# Fitting a minibinder to a Neisseria MarR regulator

Let us begin with the surface that the binder covered. Our target was a MarR family transcriptional regulator from Neisseria, and the site ran along its first helix, across a short loop, and onto a neighbouring cluster of helices and the turn between two of them.

The target sequence, possibly one domain of the protein: MNQLDQLGTRINLICNVFDKWIGQQDLNYNLFAVLYTLATEGSRTQKHIGEKWSLPKQTVSGVCKTLAGQGLIEWQEGEQDRRKRLLSLTETGKAYAAPLTESAQEFSDKVFATFGDKRTTRLFADLDALAEVMEKTISENKK

The starting minibinder, 65 residues long: SPWGGLIARRLLYFLEFIAKIKPREEAIEQLKGLLRDAYEIYEKTGYEEVREVIERAERVLRELQ

Here is the predicted structure of the unmutated complex.
Amino acid sequence: MNQLDQLGTRINLICNVFDKWIGQQDLNYNLFAVLYTLATEGSRTQKHIGEKWSLPKQTVSGVCKTLAGQGLIEWQEGEQDRRKRLLSLTETGKAYAAPLTESAQEFSDKVFATFGDKRTTRLFADLDALAEVMEKTISENKK
Amino acid sequence: SPWGGLIARRLLYFLEFIAKIKPREEAIEQLKGLLRDAYEIYEKTGYEEVREVIERAERVLRELQ
Repeated sequence: MNQLDQLGTRINLICNVFDKWIGQQDLNYNLFAVLYTLATEGSRTQKHIGEKWSLPKQTVSGVCKTLAGQGLIEWQEGEQDRRKRLLSLTETGKAYAAPLTESAQEFSDKVFATFGDKRTTRLFADLDALAEVMEKTISENKK
Repeated sequence: SPWGGLIARRLLYFLEFIAKIKPREEAIEQLKGLLRDAYEIYEKTGYEEVREVIERAERVLRELQ
């Protein structure tokens, strides 16, 4: 098993743990991605959310349609292409998402305090550096 | 492949979500959307995990129709 596969395995492990935490919020990853993004960043497009969370187009569209039908989010009026429209939390959606953002902050604080501040900084720097090397290698393969 | 597993996970969450949709016609519409995403991903990658999601989604679609 090459090192790229070993990396993927470790990423899967972390994603599994994160999905478990999301499940404790009575959500799944796809629902969390939409609600949390709008709660923490403000109004955003479906394209932005899909790109940020690596979600397929129809997946994002389907989740947004359902959340809008539940009265939790809404599209900005006037734009004909829904994928270009800004999405926002409704007042009901804001009330629903508030405990979600609080729980996420608490989880993050506990995890990274236990893991360690310096250890966290090194991890993020190493991941950034790895991503840069991977990108550069892709560009060099044009030869 | 672990990379195929990461992609398939997002599709499986959508499939699970679709199972909770009450109007049968809406569930069918969303399932067709899932399959469009999955077919495109499989054509680009060849990941076996995505093919397995396609097979499951196609079976569910046949049962709803």

None of these binders was made or tested, so every structure and outcome here is a prediction.

At the start, the binder's first helix reached from target Leu4 past Asp19 and Asn28 to Thr66, while its second helix met the target around Pro56 to Lys65. In each round, a script chose mutations and applied them to the best design so far, which I will call the template.

## Round 1: Q30N

Q30N shortened Gln30, in the binder's second helix, which rested against target Gly62. Predicted binding, given this mutation, stayed about level, and the template was kept. Asn30 only grazed target Gly62 and Thr66. Small gains elsewhere, including a hydrogen bond from binder Glu26 to target Thr66, may have offset the losses.

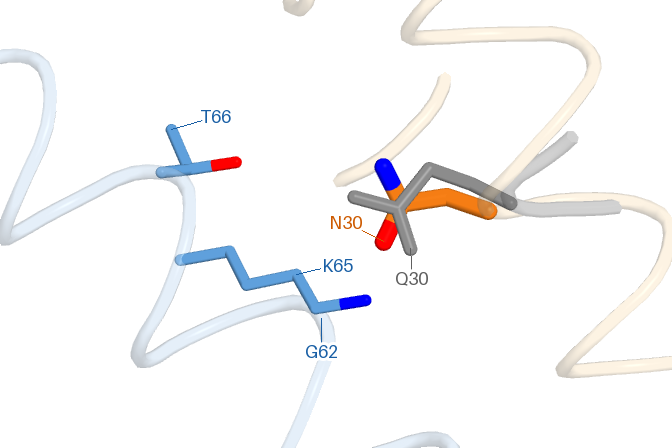
Q30N, with the old side chain in gray, the new one in orange, and target Gly62, Lys65 and Thr66 in blue. In every panel, a dashed line is a polar contact in that particular model; some don't hold up in repeat predictions, and the text doesn't count them.

## Round 2: R10M and F14D

Here we examined R10M and F14D, both in the binder's first helix. Arg10 lay against target Tyr29 and Leu55 and made a backbone hydrogen bond to Asn30, while Phe14 covered target Gln58, Thr59 and Gly62. Modelled binding was diminished, and the pair was dropped. The binder could not be placed reliably. Putting a charge where a ring had packed may have been costly, but neither mutation was tried alone.

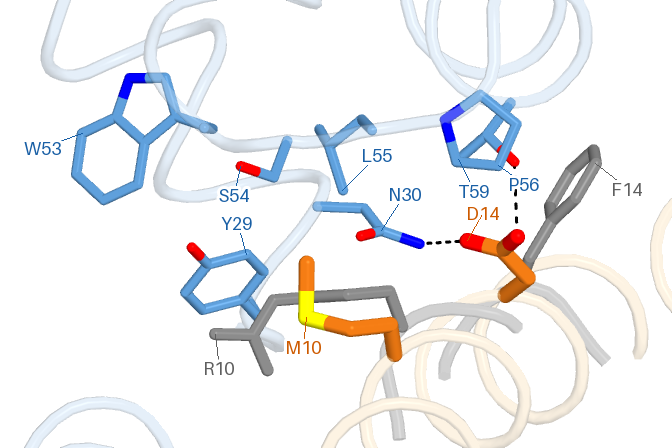
R10M and F14D, with target residues including Tyr29, Asn30, Leu55 and Thr59.

## Round 3: F14R and F17N

Next, F14R replaced that same ring over target Gln58, Thr59 and Gly62, and F17N replaced binder Phe17, which touched target Leu31 and Thr66. The change hurt predicted binding and was not kept. With no dependable pose to inspect, I can only suggest that losing both rings removed too much packing.

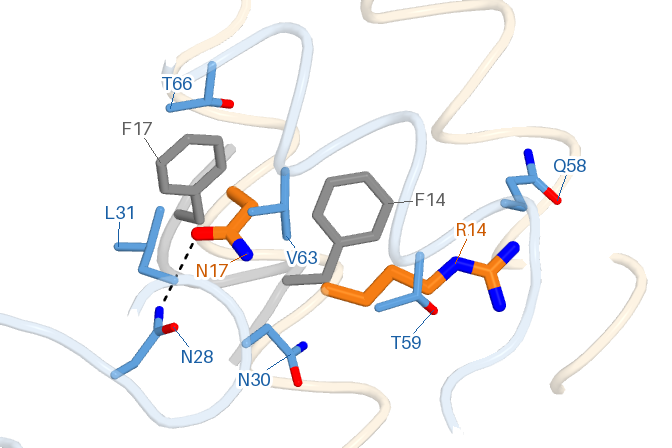
F14R and F17N, with target residues including Leu31, Gln58, Thr59 and Thr66.

## Round 4: F17D

F17D put a small acid in place of binder Phe17, the ring against target Leu31 and Thr66. Computed binding rose sharply, and this became the template. Asp17 gave up the ring's packing and formed a hydrogen bond with target Asn28, while binder Gln30 lost contact with target Gly62. A carboxylate is a good acceptor for an asparagine amide, and this pairing probably suited the spot better than a bulky hydrophobic group.

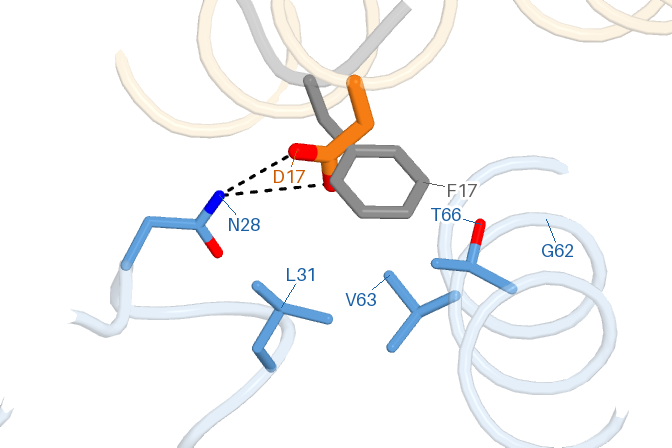
F17D, with target Asn28, Leu31, Gly62, Val63 and Thr66.

## Round 5: F14Y

Here we looked at F14Y, which added a hydroxyl to the binder ring lying on target Gln58, Thr59 and Gly62. Predicted binding was essentially unaffected, so the template stood. Tyr14 kept the packing and added a hydrogen bond to the backbone of target Gln58, which perhaps only repaid the cost of taking the hydroxyl out of water.

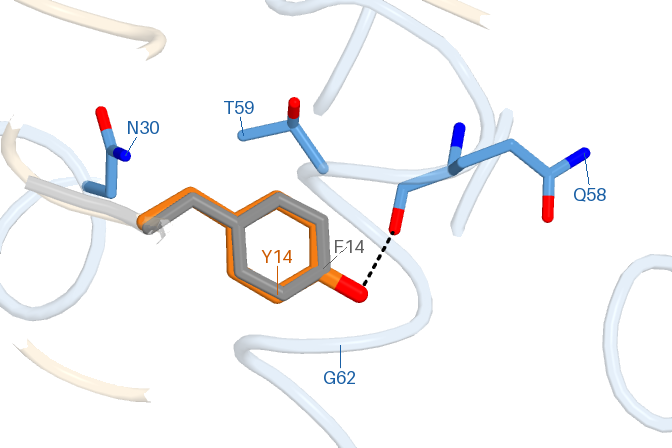
F14Y, with target Asn30, Gln58, Thr59 and Gly62.

## Round 6: L6I, F14Y, R36Q and Y39R

F14Y returned alongside L6I, R36Q and Y39R. In the binder's first helix, Leu6 touched target Asn12 and Cys15, and Phe14 held its usual patch. In the second, Arg36 hydrogen-bonded to target Gln58, and Tyr39 had no lasting partner on the target. The combination helped modelled binding, and all four mutations entered the template.

Ile6 now met target Ile11 and Asn12, Tyr14 preserved the ring's contacts, Gln36 brushed target Gln58, and Arg39 stayed off the interface. Binder Arg10 also gained a hydrogen bond to the backbone of target Trp53. The first helix may have settled more snugly, though no single mutation could be credited.

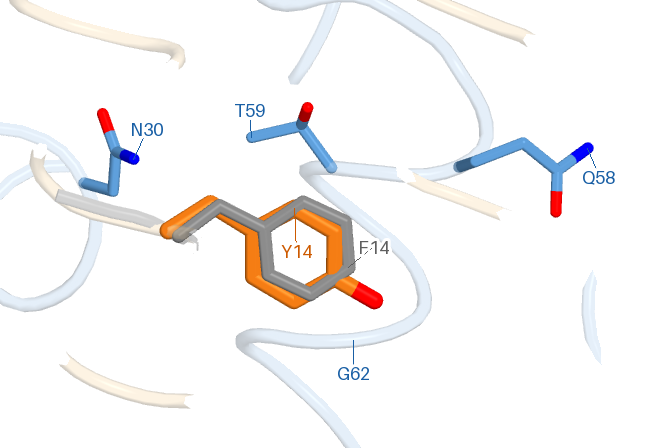
F14Y, one of this round's mutations, with target Asn30, Gln58, Thr59 and Gly62.

## Round 7: I6T, R9V, L11N and G33D

Now consider I6T, R9V, L11N and G33D. Binder Ile6 lay on target Ile11 and Asn12, and Arg9 hydrogen-bonded to target Asn12 and Asn16 and formed a salt bridge with Asp19. Leu11 skimmed target Pro56 and Thr59, and Gly33 skimmed target Gln58. Predicted binding dropped steeply, and the set was discarded. No trustworthy pose emerged, so contacts could not explain the loss.

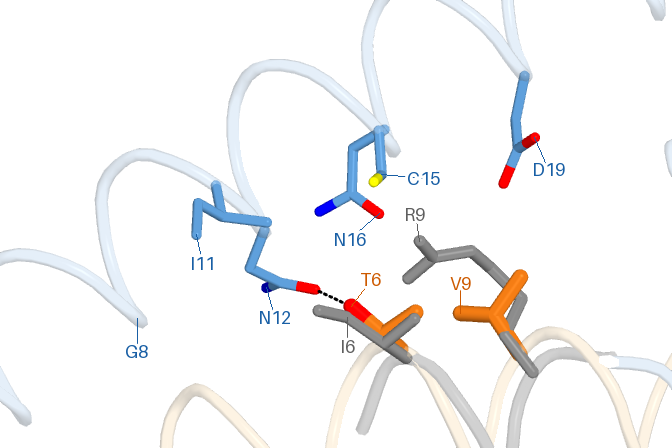
I6T and R9V, with target residues including Ile11, Asn12, Asn16 and Asp19.

## Round 8: W3V, E26Y, G33L and D37A

This round examined W3V, E26Y, G33L and D37A. Binder Trp3 covered target Leu4, Leu7, Gly8 and Ile11, and Asp37 hydrogen-bonded to target Gln58 and Thr59. Gly33 just reached target Gln58, and Glu26 made no stable contact. Expected binding was greatly diminished, and the template was retained. The binder's position was uncertain, plausibly because both ends of the interface had been trimmed at once.

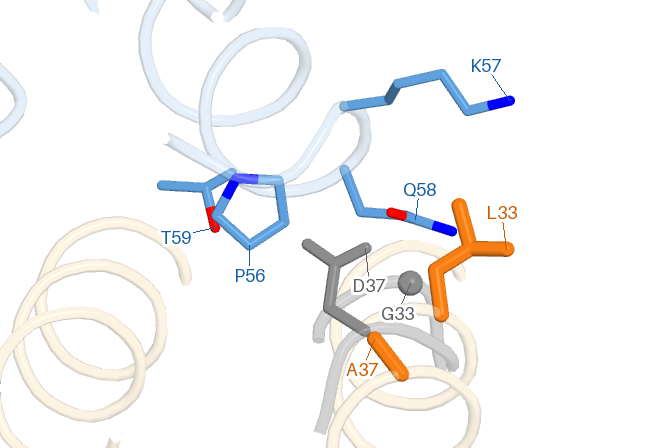
D37A and G33L, with target Pro56, Lys57, Gln58 and Thr59.

## Round 9: G5E and I7P

G5E and I7P fell early in the binder's first helix, where Gly5 scarcely met target Asn12 and Ile7 had no consistent target contact. The change helped predicted binding, and both mutations were carried forward. Glu5 packed against target Asn12 and hydrogen-bonded to it, while Pro7 remained off the interface. The new bond was one plausible cause. Proline, better tolerated near the start of a helix than in its middle, may also have shaped the backbone, and the two effects were not separated.

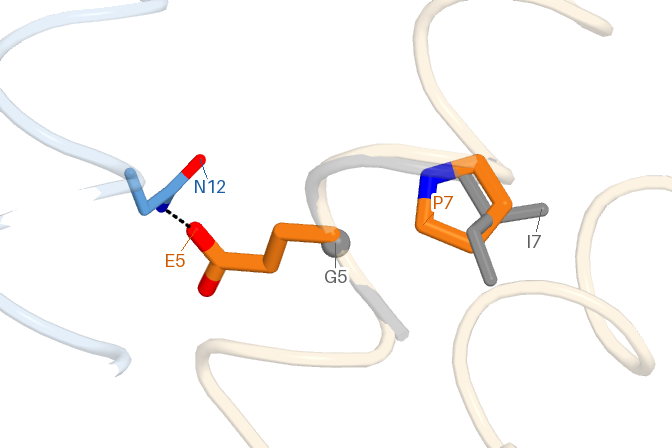
G5E and I7P, with target Asn12.

## Round 10: L11R and L34K

L11R and L34K turned two binder leucines into positively charged residues. Leu11 lightly touched target Pro56 and Thr59, and Leu34 had no regular contact with the target. Computed binding fell a long way, and neither mutation was kept. The resulting pose was unreliable. These leucines may have helped hold the binder's helices together, a job that charged side chains do poorly.

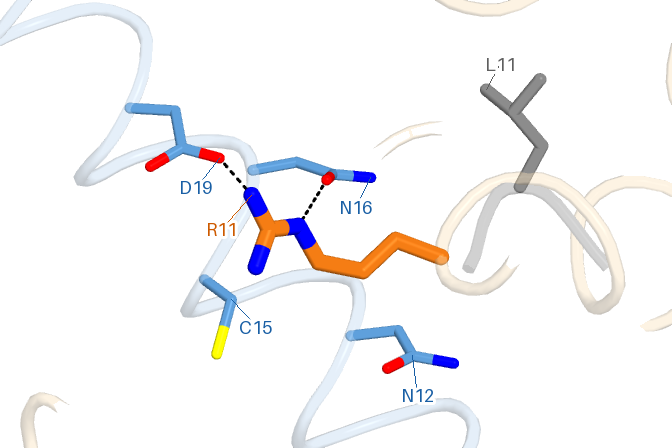
L11R, with the old binder overlaid on the new pose and target Asn12, Cys15, Asn16 and Asp19 drawn.

## Round 11: D37S

Here we took D37S alone. Binder Asp37 sat against target Pro56 and Gln58, hydrogen-bonding to the backbone of Gln58 and Thr59 and to the Thr59 side chain. Modelled binding was weakened, so Asp37 stayed.

Ser37 still touched target Pro56 and bonded to Gln58, but the bonds to Thr59 were gone. New bonds from binder Tyr14 and Gln36 to target Gln58 apparently did not compensate. The start of a helix exposes backbone NH groups and favors negative charge, so aspartate probably capped this target helix better than a short, neutral serine could.

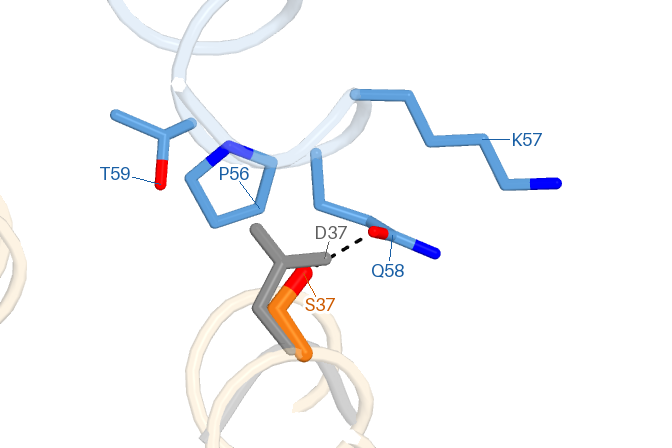
D37S, with target Pro56, Lys57, Gln58 and Thr59.

## Round 12: R9Q

R9Q replaced binder Arg9, with its hydrogen bonds to target Asn12 and Asn16 and its salt bridge to Asp19. The change was roughly neutral for predicted binding, and the template stood. Yet Gln9 made only glancing contact with target Asp19. Polar contacts compete with water, so the arginine's network may have been worth less than it looked.

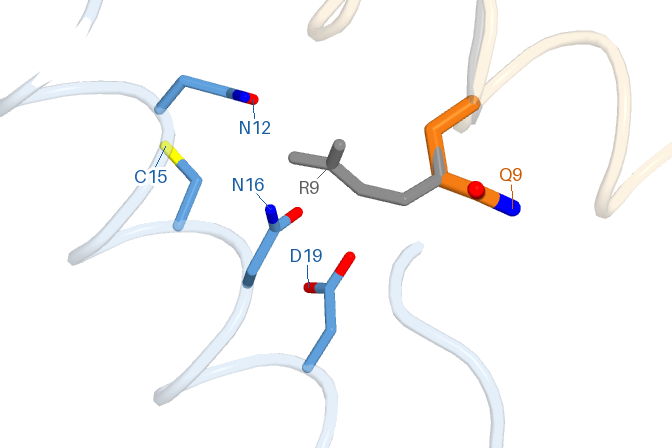
R9Q, with target Asn12, Cys15, Asn16 and Asp19.

## Round 13: P2I and Q36E

P2I altered binder Pro2, which lay on target Asp5, Gly8 and Thr9, and Q36E altered binder Gln36, which leaned on target Gln58. Expected binding held about steady, and the pair was not adopted. Ile2 touched target Gly8, Thr9 and Asn12, and Glu36 still met target Gln58. The mutations seemed to trade similar contacts.

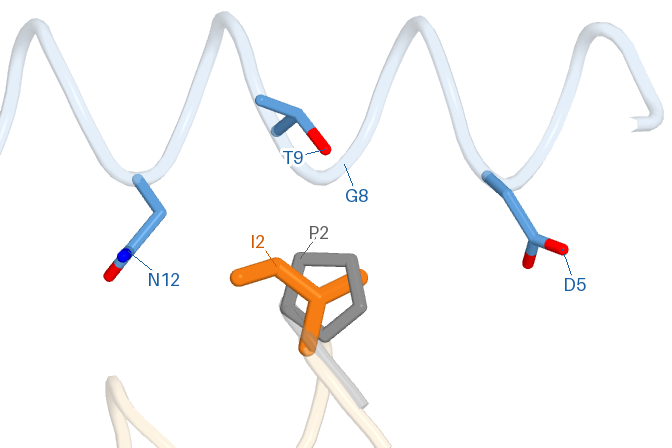
P2I, with target Asp5, Gly8, Thr9 and Asn12.

## Round 14: I6P, Y14F, D17M and R56E

We then examined I6P, Y14F, D17M and R56E. Binder Ile6 touched target Asn12, Tyr14 covered target Gln58, Thr59 and Gly62, and Asp17 bonded to target Asn28. Arg56, in the binder's third helix, was off the interface. Predicted binding was much reduced, and the set was rejected. There was no reliable pose. Losing Asp17 and placing a second proline beside Pro7 were likelier causes than Y14F, since the two rings had performed alike earlier.

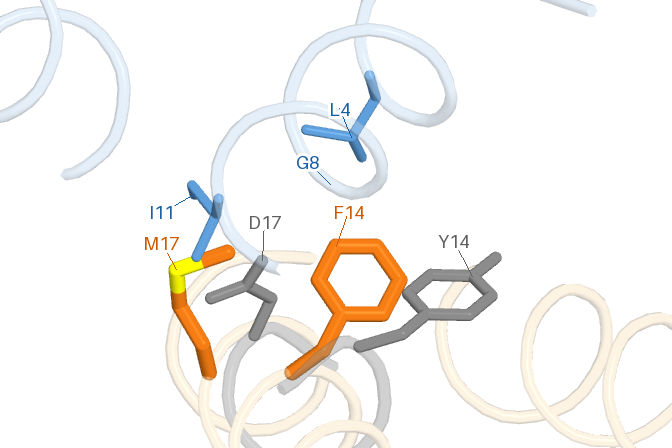
Y14F and D17M, with the old binder overlaid on the new pose and target Leu4, Gly8 and Ile11 drawn.

## Round 15: E5D, D17E, G33S and Q36N

E5D, D17E, G33S and Q36N each adjusted the length of a binder side chain. Glu5 bonded to target Asn12 and Asp17 to target Asn28, while Gln36 and, faintly, Gly33 touched target Gln58. The change hurt computed binding badly and was left behind. The binder had no clear placement, so the cause stayed open, but notice that preserving every charge was not enough.

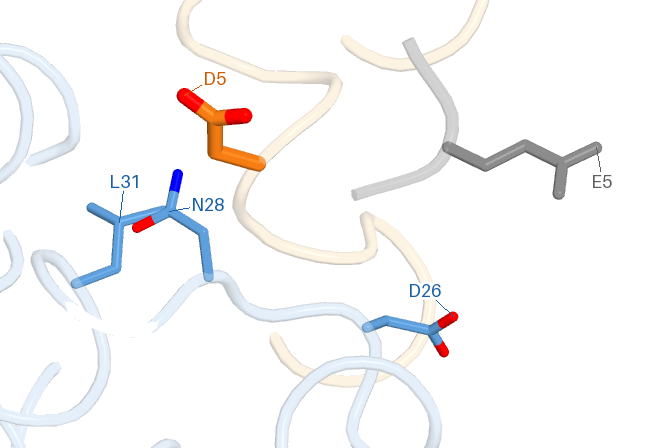
E5D, with the old binder overlaid on the new pose and target Asp26, Asn28 and Leu31 drawn.

## Round 16: L11N and Y14S

L11N and Y14S put small polar groups at binder Leu11, which grazed target Pro56 and Thr59, and Tyr14, which lay across target Gln58, Thr59 and Gly62. Predicted binding dropped sharply, leaving the template unchanged. No pose could be trusted. Lost hydrophobic packing would fit the other rounds that removed this leucine or this ring, although each involved further mutations.

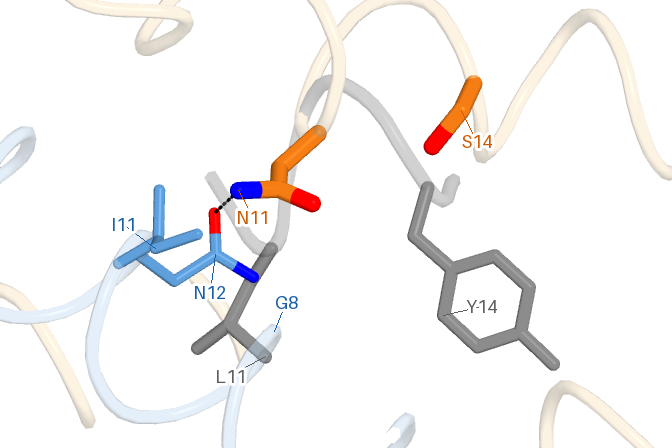
Y14S and L11N, with the old binder overlaid on the new pose and target Gly8, Ile11 and Asn12 drawn.

## Round 17: W3F and E5F

Here we considered W3F and E5F. Binder Trp3 covered target Leu4, Leu7, Gly8 and Ile11 and hydrogen-bonded to the Leu4 backbone, while Glu5 bonded to target Asn12. Modelled binding was diminished, and the pair was set aside. Phe3 touched the same patch and Phe5 reached target Ile11, Asn12 and Cys15, but both hydrogen bonds vanished, and binder Pro2 and Ile6 lost some packing. The added hydrophobic contact apparently could not cover those losses.

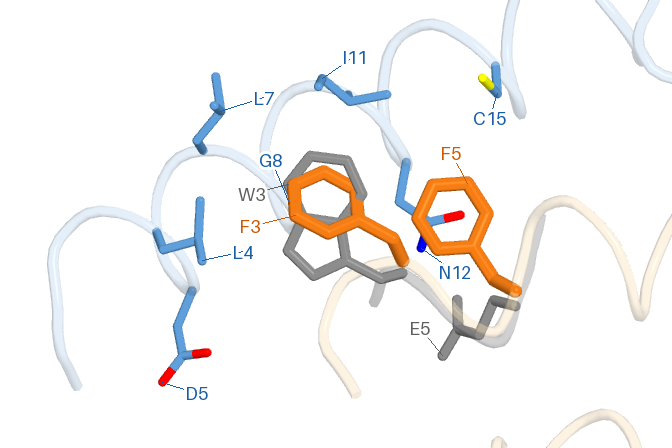
W3F and E5F, with target residues including Leu4, Leu7, Ile11, Asn12 and Cys15.

## Round 18: Y13R and D17E

Y13R replaced binder Tyr13, which hydrogen-bonded to target Asp19 and nestled against Asp19, Asn28 and Tyr29. D17E lengthened the binder acid that bonded to target Asn28. The change hurt predicted binding and was not kept. Glu17 retained that bond, but Arg13 touched only target Asn28, and binder Arg10 lost its bond to target Trp53. The missing tyrosine was a reasonable suspect, though the longer acid may have contributed.

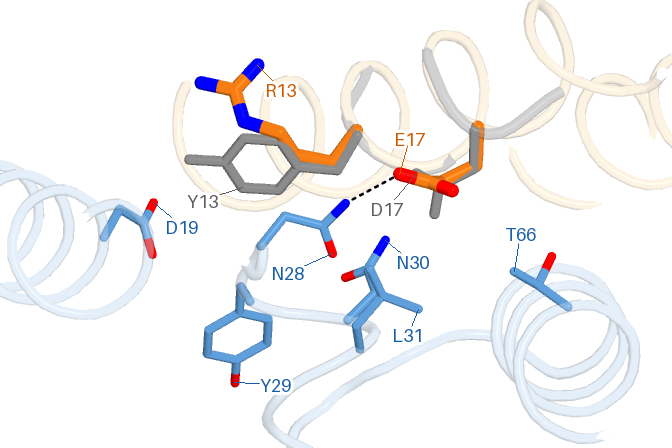
Y13R and D17E, with target residues including Asp19, Asn28 and Tyr29.

## What the target wanted

The best design was the template from round 9, carrying G5E, L6I, I7P, F14Y, F17D, R36Q and Y39R. It was predicted to bind far better than the starting design, and its interface was modelled with confidence.

Its sequence: SPWGEIPARRLLYYLEDIAKIKPREEAIEQLKGLLQDAREIYEKTGYEEVREVIERAERVLRELQ

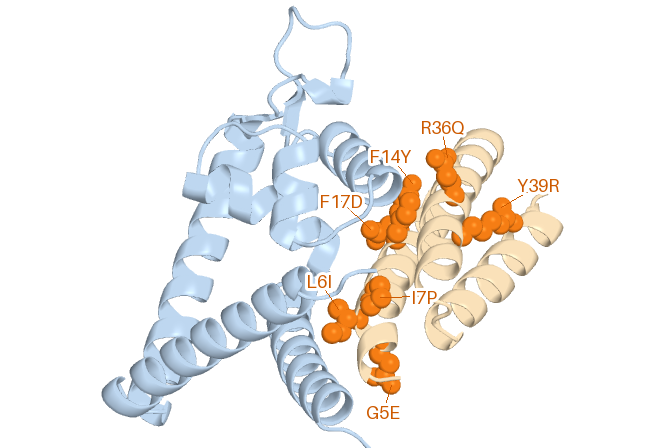
The whole final complex, with the target in pale blue, the binder in pale orange, and side chains that differ from the start as orange spheres.

So what did the predictions favor? The clearest evidence, from single mutations, pointed to two short acids on the binder: Asp17 facing target Asn28, and Asp37 meeting the start of the target helix at Gln58 and Thr59.

With less certainty, they favored aromatic side chains along the binder's first helix: Trp3 on the hydrophobic patch around target Leu7, Tyr13 between target Asp19 and Tyr29, and either phenylalanine or tyrosine at position 14 over target Gly62. Binder Glu5 and Ile6 against target Asn12, and Arg10 against target Tyr29 and Leu55, also carried the interface, though none was mutated alone. Binder positions 2, 9, 30 and 36 each tolerated a substitution.

The predictions disfavored serine at binder position 37, along with combinations that removed those rings, replaced Asp17, enlarged Gly33, or made Leu11 or Leu34 polar. For this surface, they favored keeping the aromatic packing and those leucines intact, and placing short acids where the target offered hydrogen bond donors.